Stepwise changes to a minibinder for a DUF4279 domain-containing protein

The target is a DUF4279 domain-containing protein from Bacteroidales, and the chain shown may be only one domain of it. The binder is a minibinder of 93 residues. Both the structures and the verdicts below are computed, not measured: each complex is predicted, then judged at its interface.

Target sequence: MKKYIYNLQISCSAEEQLDEVSKLLRIEPTKRIGNIWCLEVEETESDEYFDFVDYFLSILEGKFALLELIGVAKSDINIWFLYQYEGQCNIEFSANDLKLLGTSGVRLCISCWPSG

Starting binder sequence: NTLEDLEELFEEVDDDNTITVNGVTVTKDGNTLTVKDSSELEYLKVTYFDVELEDDGEEVTVPAARITFKDEDGEIELSLFATADGEMYYRVR

The site on the target is mostly strand. One stretch runs through C89, N90, I91, E92 and F93, and another from R107 to P114. W80 and Y85 add aromatic surface, while L98 and G102 come from a helix. In the starting design, the binder's strand 3 (around T32 to D37) pairs backbone to backbone with target residues I110 and L108, and its strand 4 (around E42 to D50) pairs with A95, F93, I91 and C89. Binder side chains fill in around this framework, notably L44 on target F93 and L98, and Y48 on target Y85, C89, I110 and C112. Each step below is compared with the parent, the best design so far.

1. Step 1 makes two changes, D37->N at the end of strand 3 and F49->H in strand 4. The pair comes out ahead in the prediction and becomes the parent. D37 has no lasting contact with the target, and N37 gains only a light one with target G102. At 49, phenylalanine and histidine alike graze target Y85, G87 and Q88. Elsewhere, binder S38 loses its hydrogen bond and packing at L98, and K45 loses its packing on N90. The contacts therefore do not explain the gain, and it cannot be divided between the two changes.

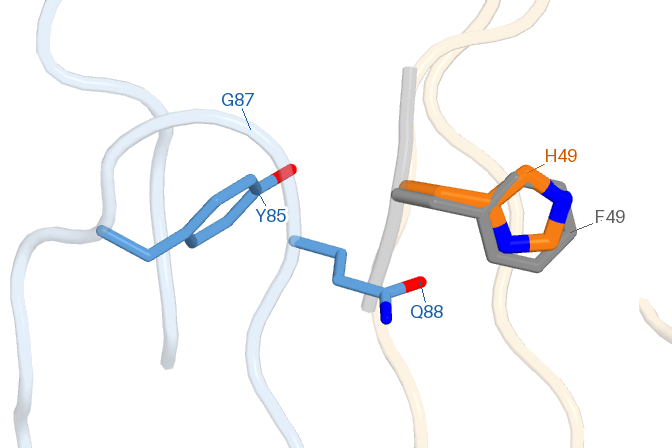
F49->H beside target residues Y85, G87 and Q88, with the old side chain in gray, the new one in orange and the target in blue. Only one of the repeated predictions is pictured each time, with dashes for its possible hydrogen bonds; the text counts only contacts that most of the models share.

2. Step 2 pairs S39->A with L41->I, both in the binder loop between strands 3 and 4. The calculation disfavors the combination, and the parent is unchanged. S39 lightly contacts target L98, K99, G102 and T103, and A39 keeps none of that steadily. At 41, leucine and isoleucine both pack on L98. The visible loss is thus at 39, where alanine lacks serine's polar group, but the test does not separate the two changes.

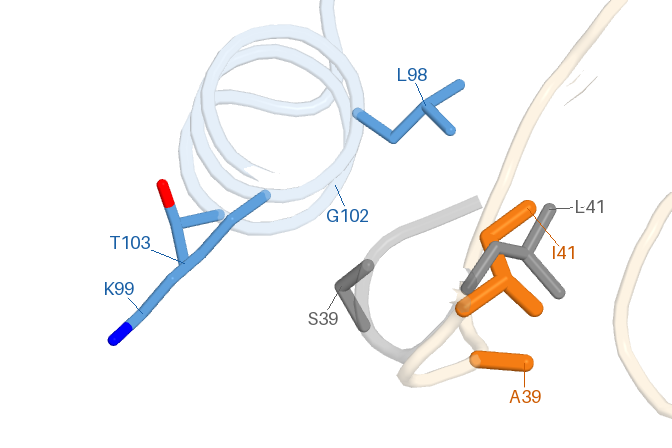
S39->A and L41->I near target residues L98, K99, G102 and T103.

3. Step 3 is a single change in strand 4, Y48->H. It is predicted to bind better, and H48 is carried forward. Y48 packs on target Y85, I110 and C112, and its side chain hydrogen-bonds to the backbone of I110. H48 gives up I110 but gains a hydrogen bond to Y85, still packs on Y85 and C112, and keeps the backbone pairing with C89. The binder also moves: L33 now pairs with C112 instead of I110 and packs on it, N31 trades W113 for P114, and T32 loses its contacts with W80 and S111. Histidine, a smaller ring that is still aromatic and polar, probably suits Y85, though the shift in pose may account for part of the gain.

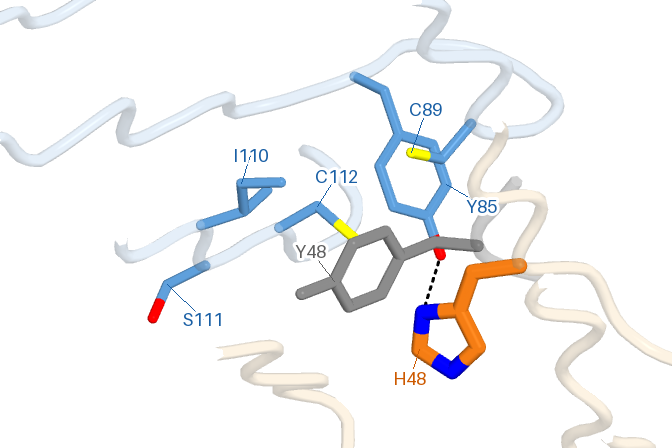
Y48->H among target residues Y85, C89, I110, S111 and C112.

4. Step 4 combines L33->E in strand 3 with E40->Q in the loop. It comes out far behind in the prediction, so the parent stands. In the parent, L33 packs on target C112 and pairs with its backbone, while E40 packs on G102. With both changes made, the prediction no longer settles on a reliable placement of the binder, so no new contacts can be read. A charged side chain in place of a greasy one at C112 is a likely source of trouble, but E40->Q came along and its share is unknown.

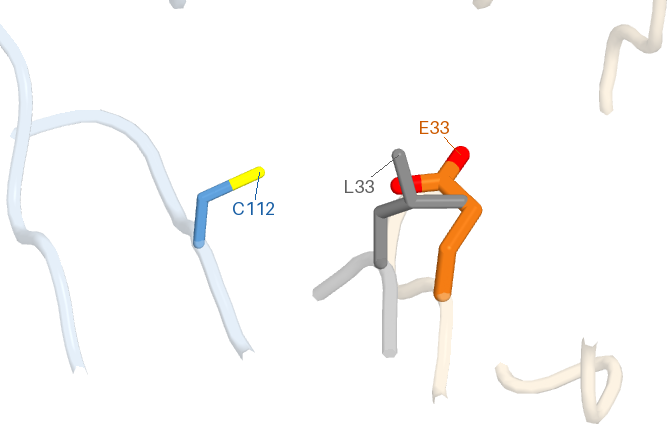
L33->E near target residue C112, with the variant laid onto the earlier design's pose.

5. Step 5 changes L44->F, in the middle of strand 4. The calculation favors it, and F44 joins the parent. L44 packs on target F93 and L98; F44 holds both and extends to L108 and I110. There are costs: the backbone pairing with F93 is absent from this model, and binder Y43 loses a hydrogen bond to E92. The larger aromatic side chain probably pays for these by covering more of the target's hydrophobic surface.

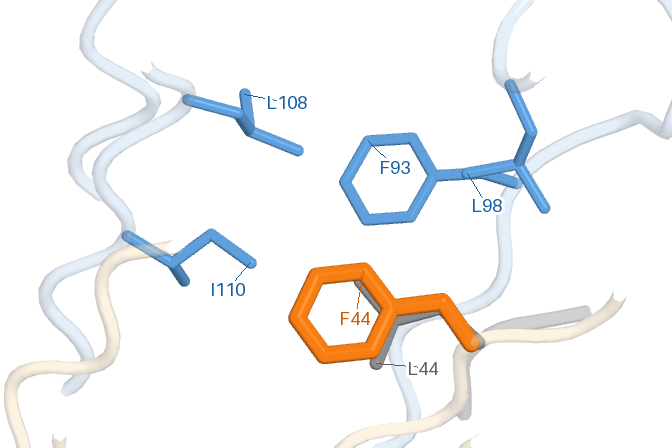
L44->F among target residues F93, L98, L108 and I110.

6. Step 6 puts the original residue back at the end of strand 3, N37->D. This variant is predicted to bind far worse, and N37 stays. In the parent, N37 pairs through its backbone with target L108. D37 holds no lasting contact, the binder's pose shifts, and H48 loses its packing on Y85. Asparagine and aspartate are nearly the same size, so the added negative charge is the likeliest cause.

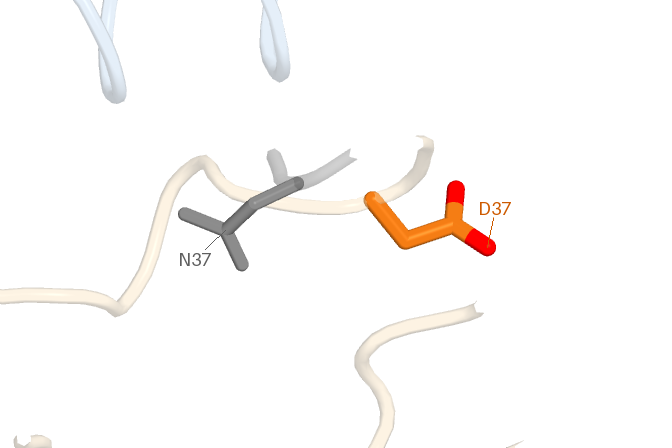
N37->D, with the old binder laid onto the new pose; no target residue is close enough to be drawn.

7. Step 7 tries a greasy side chain at the same position, N37->I. It too is strongly disfavored by the calculation, and the parent keeps N37. I37 retains the backbone pairing with target L108 and even packs on that residue. Around it, however, S38 loses its packing on R107, F44 its packing on L108, and T47 its packing on N90. The bulkier side chain may be crowding its neighbors, so that one new contact comes at the price of several old ones.

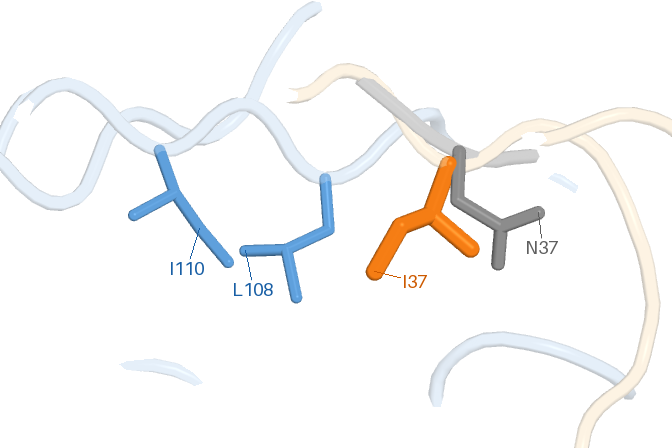
N37->I near target residues L108 and I110.

8. Step 8 joins L41->V in the loop to H48->G in strand 4. The pair falls far behind in the prediction, and neither change is kept. In the parent, L41 only grazes target L98, whereas H48 hydrogen-bonds to Y85, packs on Y85, C89 and C112, and pairs with the backbone of C89. The variant gives no dependable placement to compare. Glycine has no side chain with which to make the histidine's contacts, which probably matters, but L41->V was not tested apart from it.

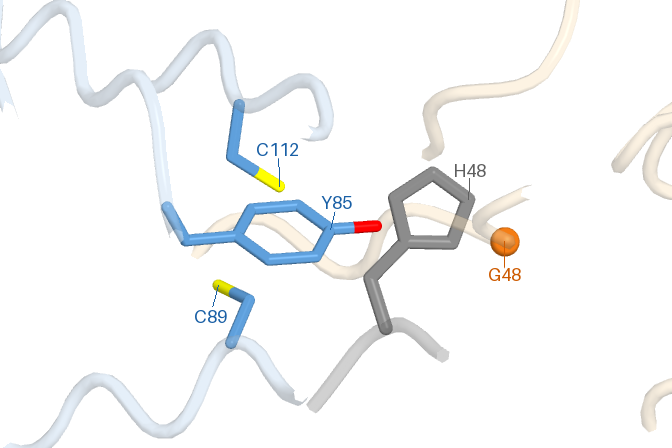
H48->G near target residues Y85, C89 and C112, with the variant laid onto the earlier design's pose.

9. Step 9 makes two swaps from polar to greasy, K28->L in strand 2 and T32->V in strand 3. Together they are predicted to bind better, and both enter the parent. Position 28 has no steady contact with the target before or after. T32 lightly touches target S111, C112 and W113; V32 keeps the last two and lets S111 go. So small a difference does not account for the gain, and the credit cannot be assigned to either change.

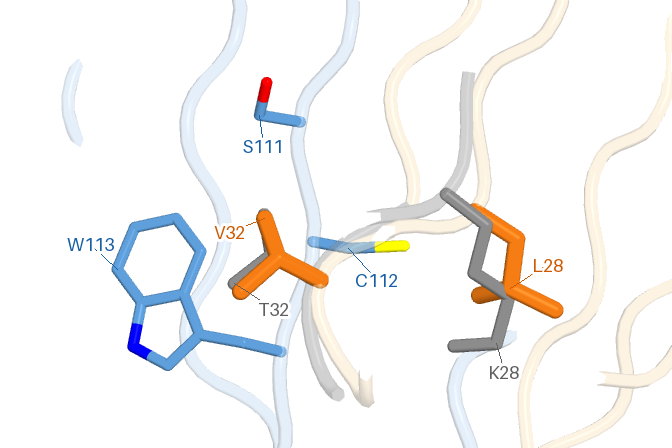
K28->L and T32->V, with target residues S111, C112 and W113.

10. Step 10 reverses a charge in the loop, E40->R. The calculation disfavors it heavily, and E40 remains. In the parent, E40 packs on target G102. With R40 the prediction finds no placement it can stand behind, so the new side chain's contacts are unknown. Arginine is both longer than glutamate and positively charged, and either property may be what this spot does not accept.

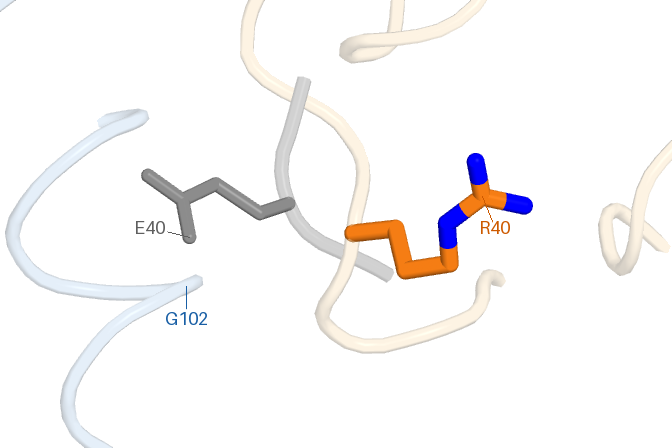
E40->R near target residue G102, with the variant laid onto the earlier design's pose.

11. Step 11 couples E8->A in helix 1 with N31->D in the loop before strand 3. The prediction rates the result about level with the parent, which is retained. Residue 8 makes no steady contact with the target either way. N31 packs on target P114, and D31 does the same. The two side chains are close in size, which may be why the contact survives the added charge.

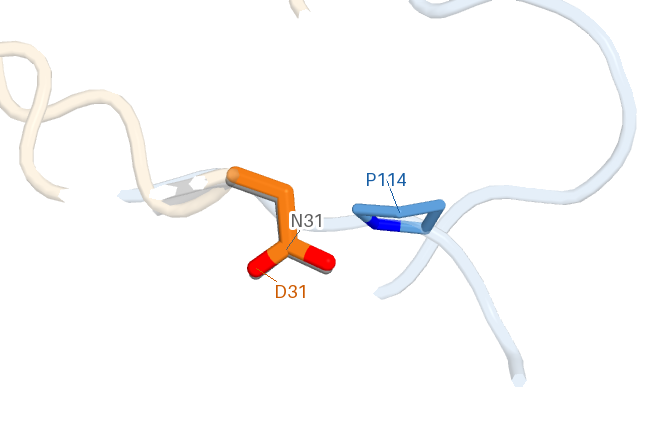
N31->D near target residue P114.

12. Step 12 returns to the middle of strand 4 with F44->I. It comes out behind in the prediction, and F44 is kept. F44 packs on target F93, L98, L108 and I110 and pairs with the backbone of F93. I44 holds the packing on F93 and L98 but loses L108, I110 and the backbone pairing. A smaller side chain without a ring probably cannot cover the same hydrophobic surface.

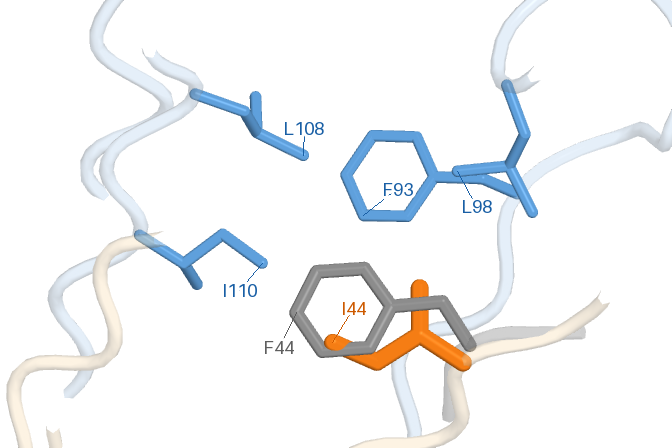
F44->I among target residues F93, L98, L108 and I110.

13. Step 13 changes the next residue along strand 4, K45->V. The variant is predicted to bind far worse, and the parent holds. K45 makes only light contact with target I91 and E92, and with V45 the modelled complex loses any trustworthy arrangement. Lysine's positive charge is a natural match for the negative E92, and valine cannot supply it. That may contribute, although such a slight contact hardly explains so large a drop.

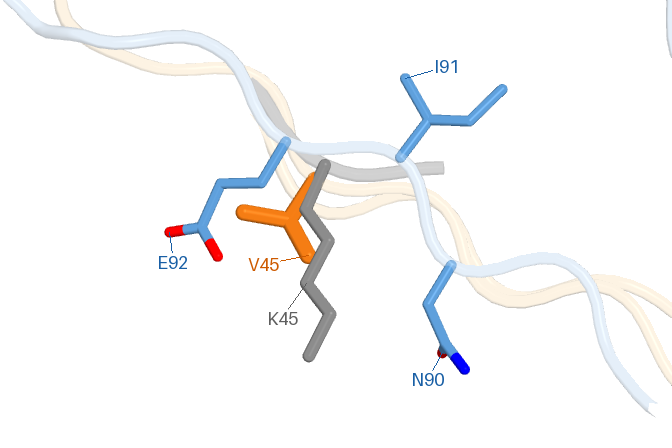
K45->V near target residues N90, I91 and E92, with the variant laid onto the earlier design's pose.

14. Step 14 enlarges a side chain in strand 3, V35->L. Here again the variant is far behind in the prediction, and V35 stays. V35 is joined to target I110 by backbone pairing, with no side-chain packing recorded. L35 leaves the binder without a confident position on the target. Both residues are greasy, so the extra size of leucine is the likelier problem, though the contacts cannot confirm it.

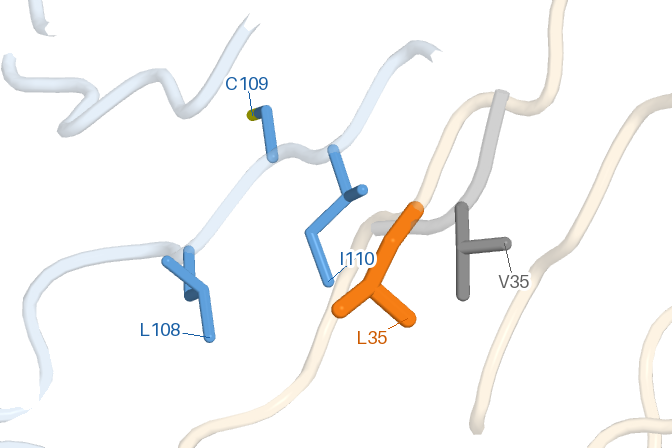
V35->L near target residues L108, C109 and I110, with the variant laid onto the earlier design's pose.

15. Step 15 combines L33->Q in strand 3 with Y43->F in strand 4. The calculation puts it far below the parent, which is unchanged. L33 packs on target C112 and pairs with its backbone, while Y43 lightly touches E92 and L98. Once more no reliable placement emerges. Glutamine is uncharged but polar, so the loss of a greasy side chain at C112 may be to blame; Y43->F, made at the same time, cannot be cleared.

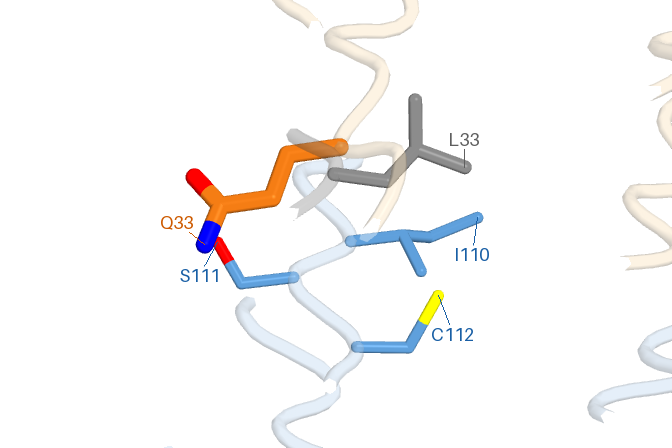
L33->Q near target residues I110, S111 and C112, with the variant laid onto the earlier design's pose.

16. Step 16 tests the loop once more, with E40->P. It comes out about even with the parent in the prediction and is not adopted. E40 packs on target G102, and so does P40. Since proline is uncharged, glutamate's negative charge is probably not essential here.

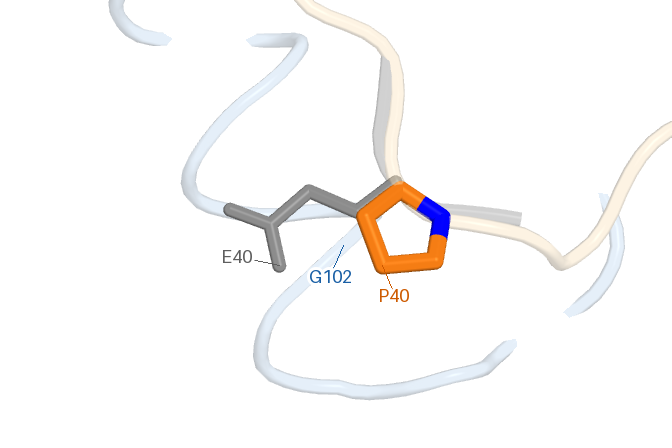
E40->P near target residue G102.

The best design is therefore the parent left by step 9. It carries D37->N, F49->H, Y48->H, L44->F, K28->L and T32->V, and is predicted to bind far better than the starting design.

Final binder sequence: NTLEDLEELFEEVDDDNTITVNGVTVTLDGNVLTVKNSSELEYFKVTHHDVELEDDGEEVTVPAARITFKDEDGEIELSLFATADGEMYYRVR

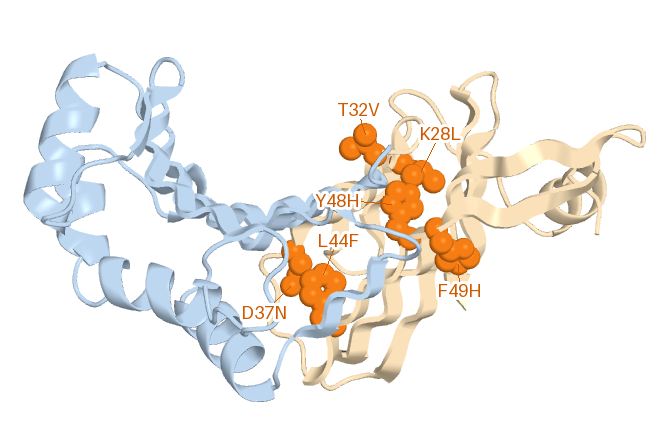
The whole final complex, with the target in pale blue, the binder in pale orange and the side chains that differ from the start as orange spheres.

What this target wants, as far as the predictions go, is a binder whose two strands pair with its own. In the final model, binder L33, V35 and N37 pair with target C112, I110 and L108, while F44, V46 and H48 pair with F93, I91 and C89. Changes along these strands often cost the whole predicted placement, even where the side chain itself touches little.

The clearest preferences come from changes made alone. Position 44 favors a large aromatic side chain: phenylalanine is predicted to do better than leucine or isoleucine against F93, L98, L108 and I110. Position 48 favors histidine over tyrosine, beside Y85 and C112. Position 37 favors asparagine, with both a charged aspartate and a greasy isoleucine strongly disfavored. Position 35 favors valine over the larger leucine, and position 45 favors lysine over valine, near E92. At position 40, next to G102, glutamate and proline are rated alike, while arginine is best avoided.

Other lessons are less certain. Position 33 appears to need a greasy side chain against C112, since both polar replacements fail, but each was tested with a second change. Glycine at 48 carries the same doubt, as do the changes at 39 and 41. The gains that came with H49, L28 and V32 are worth keeping, though nothing shows which changes earned them. Overall, the predictions favor preserving the strand pairing, covering the hydrophobic patch with an aromatic ring, and avoiding added charge or bulk where strand 3 meets the target.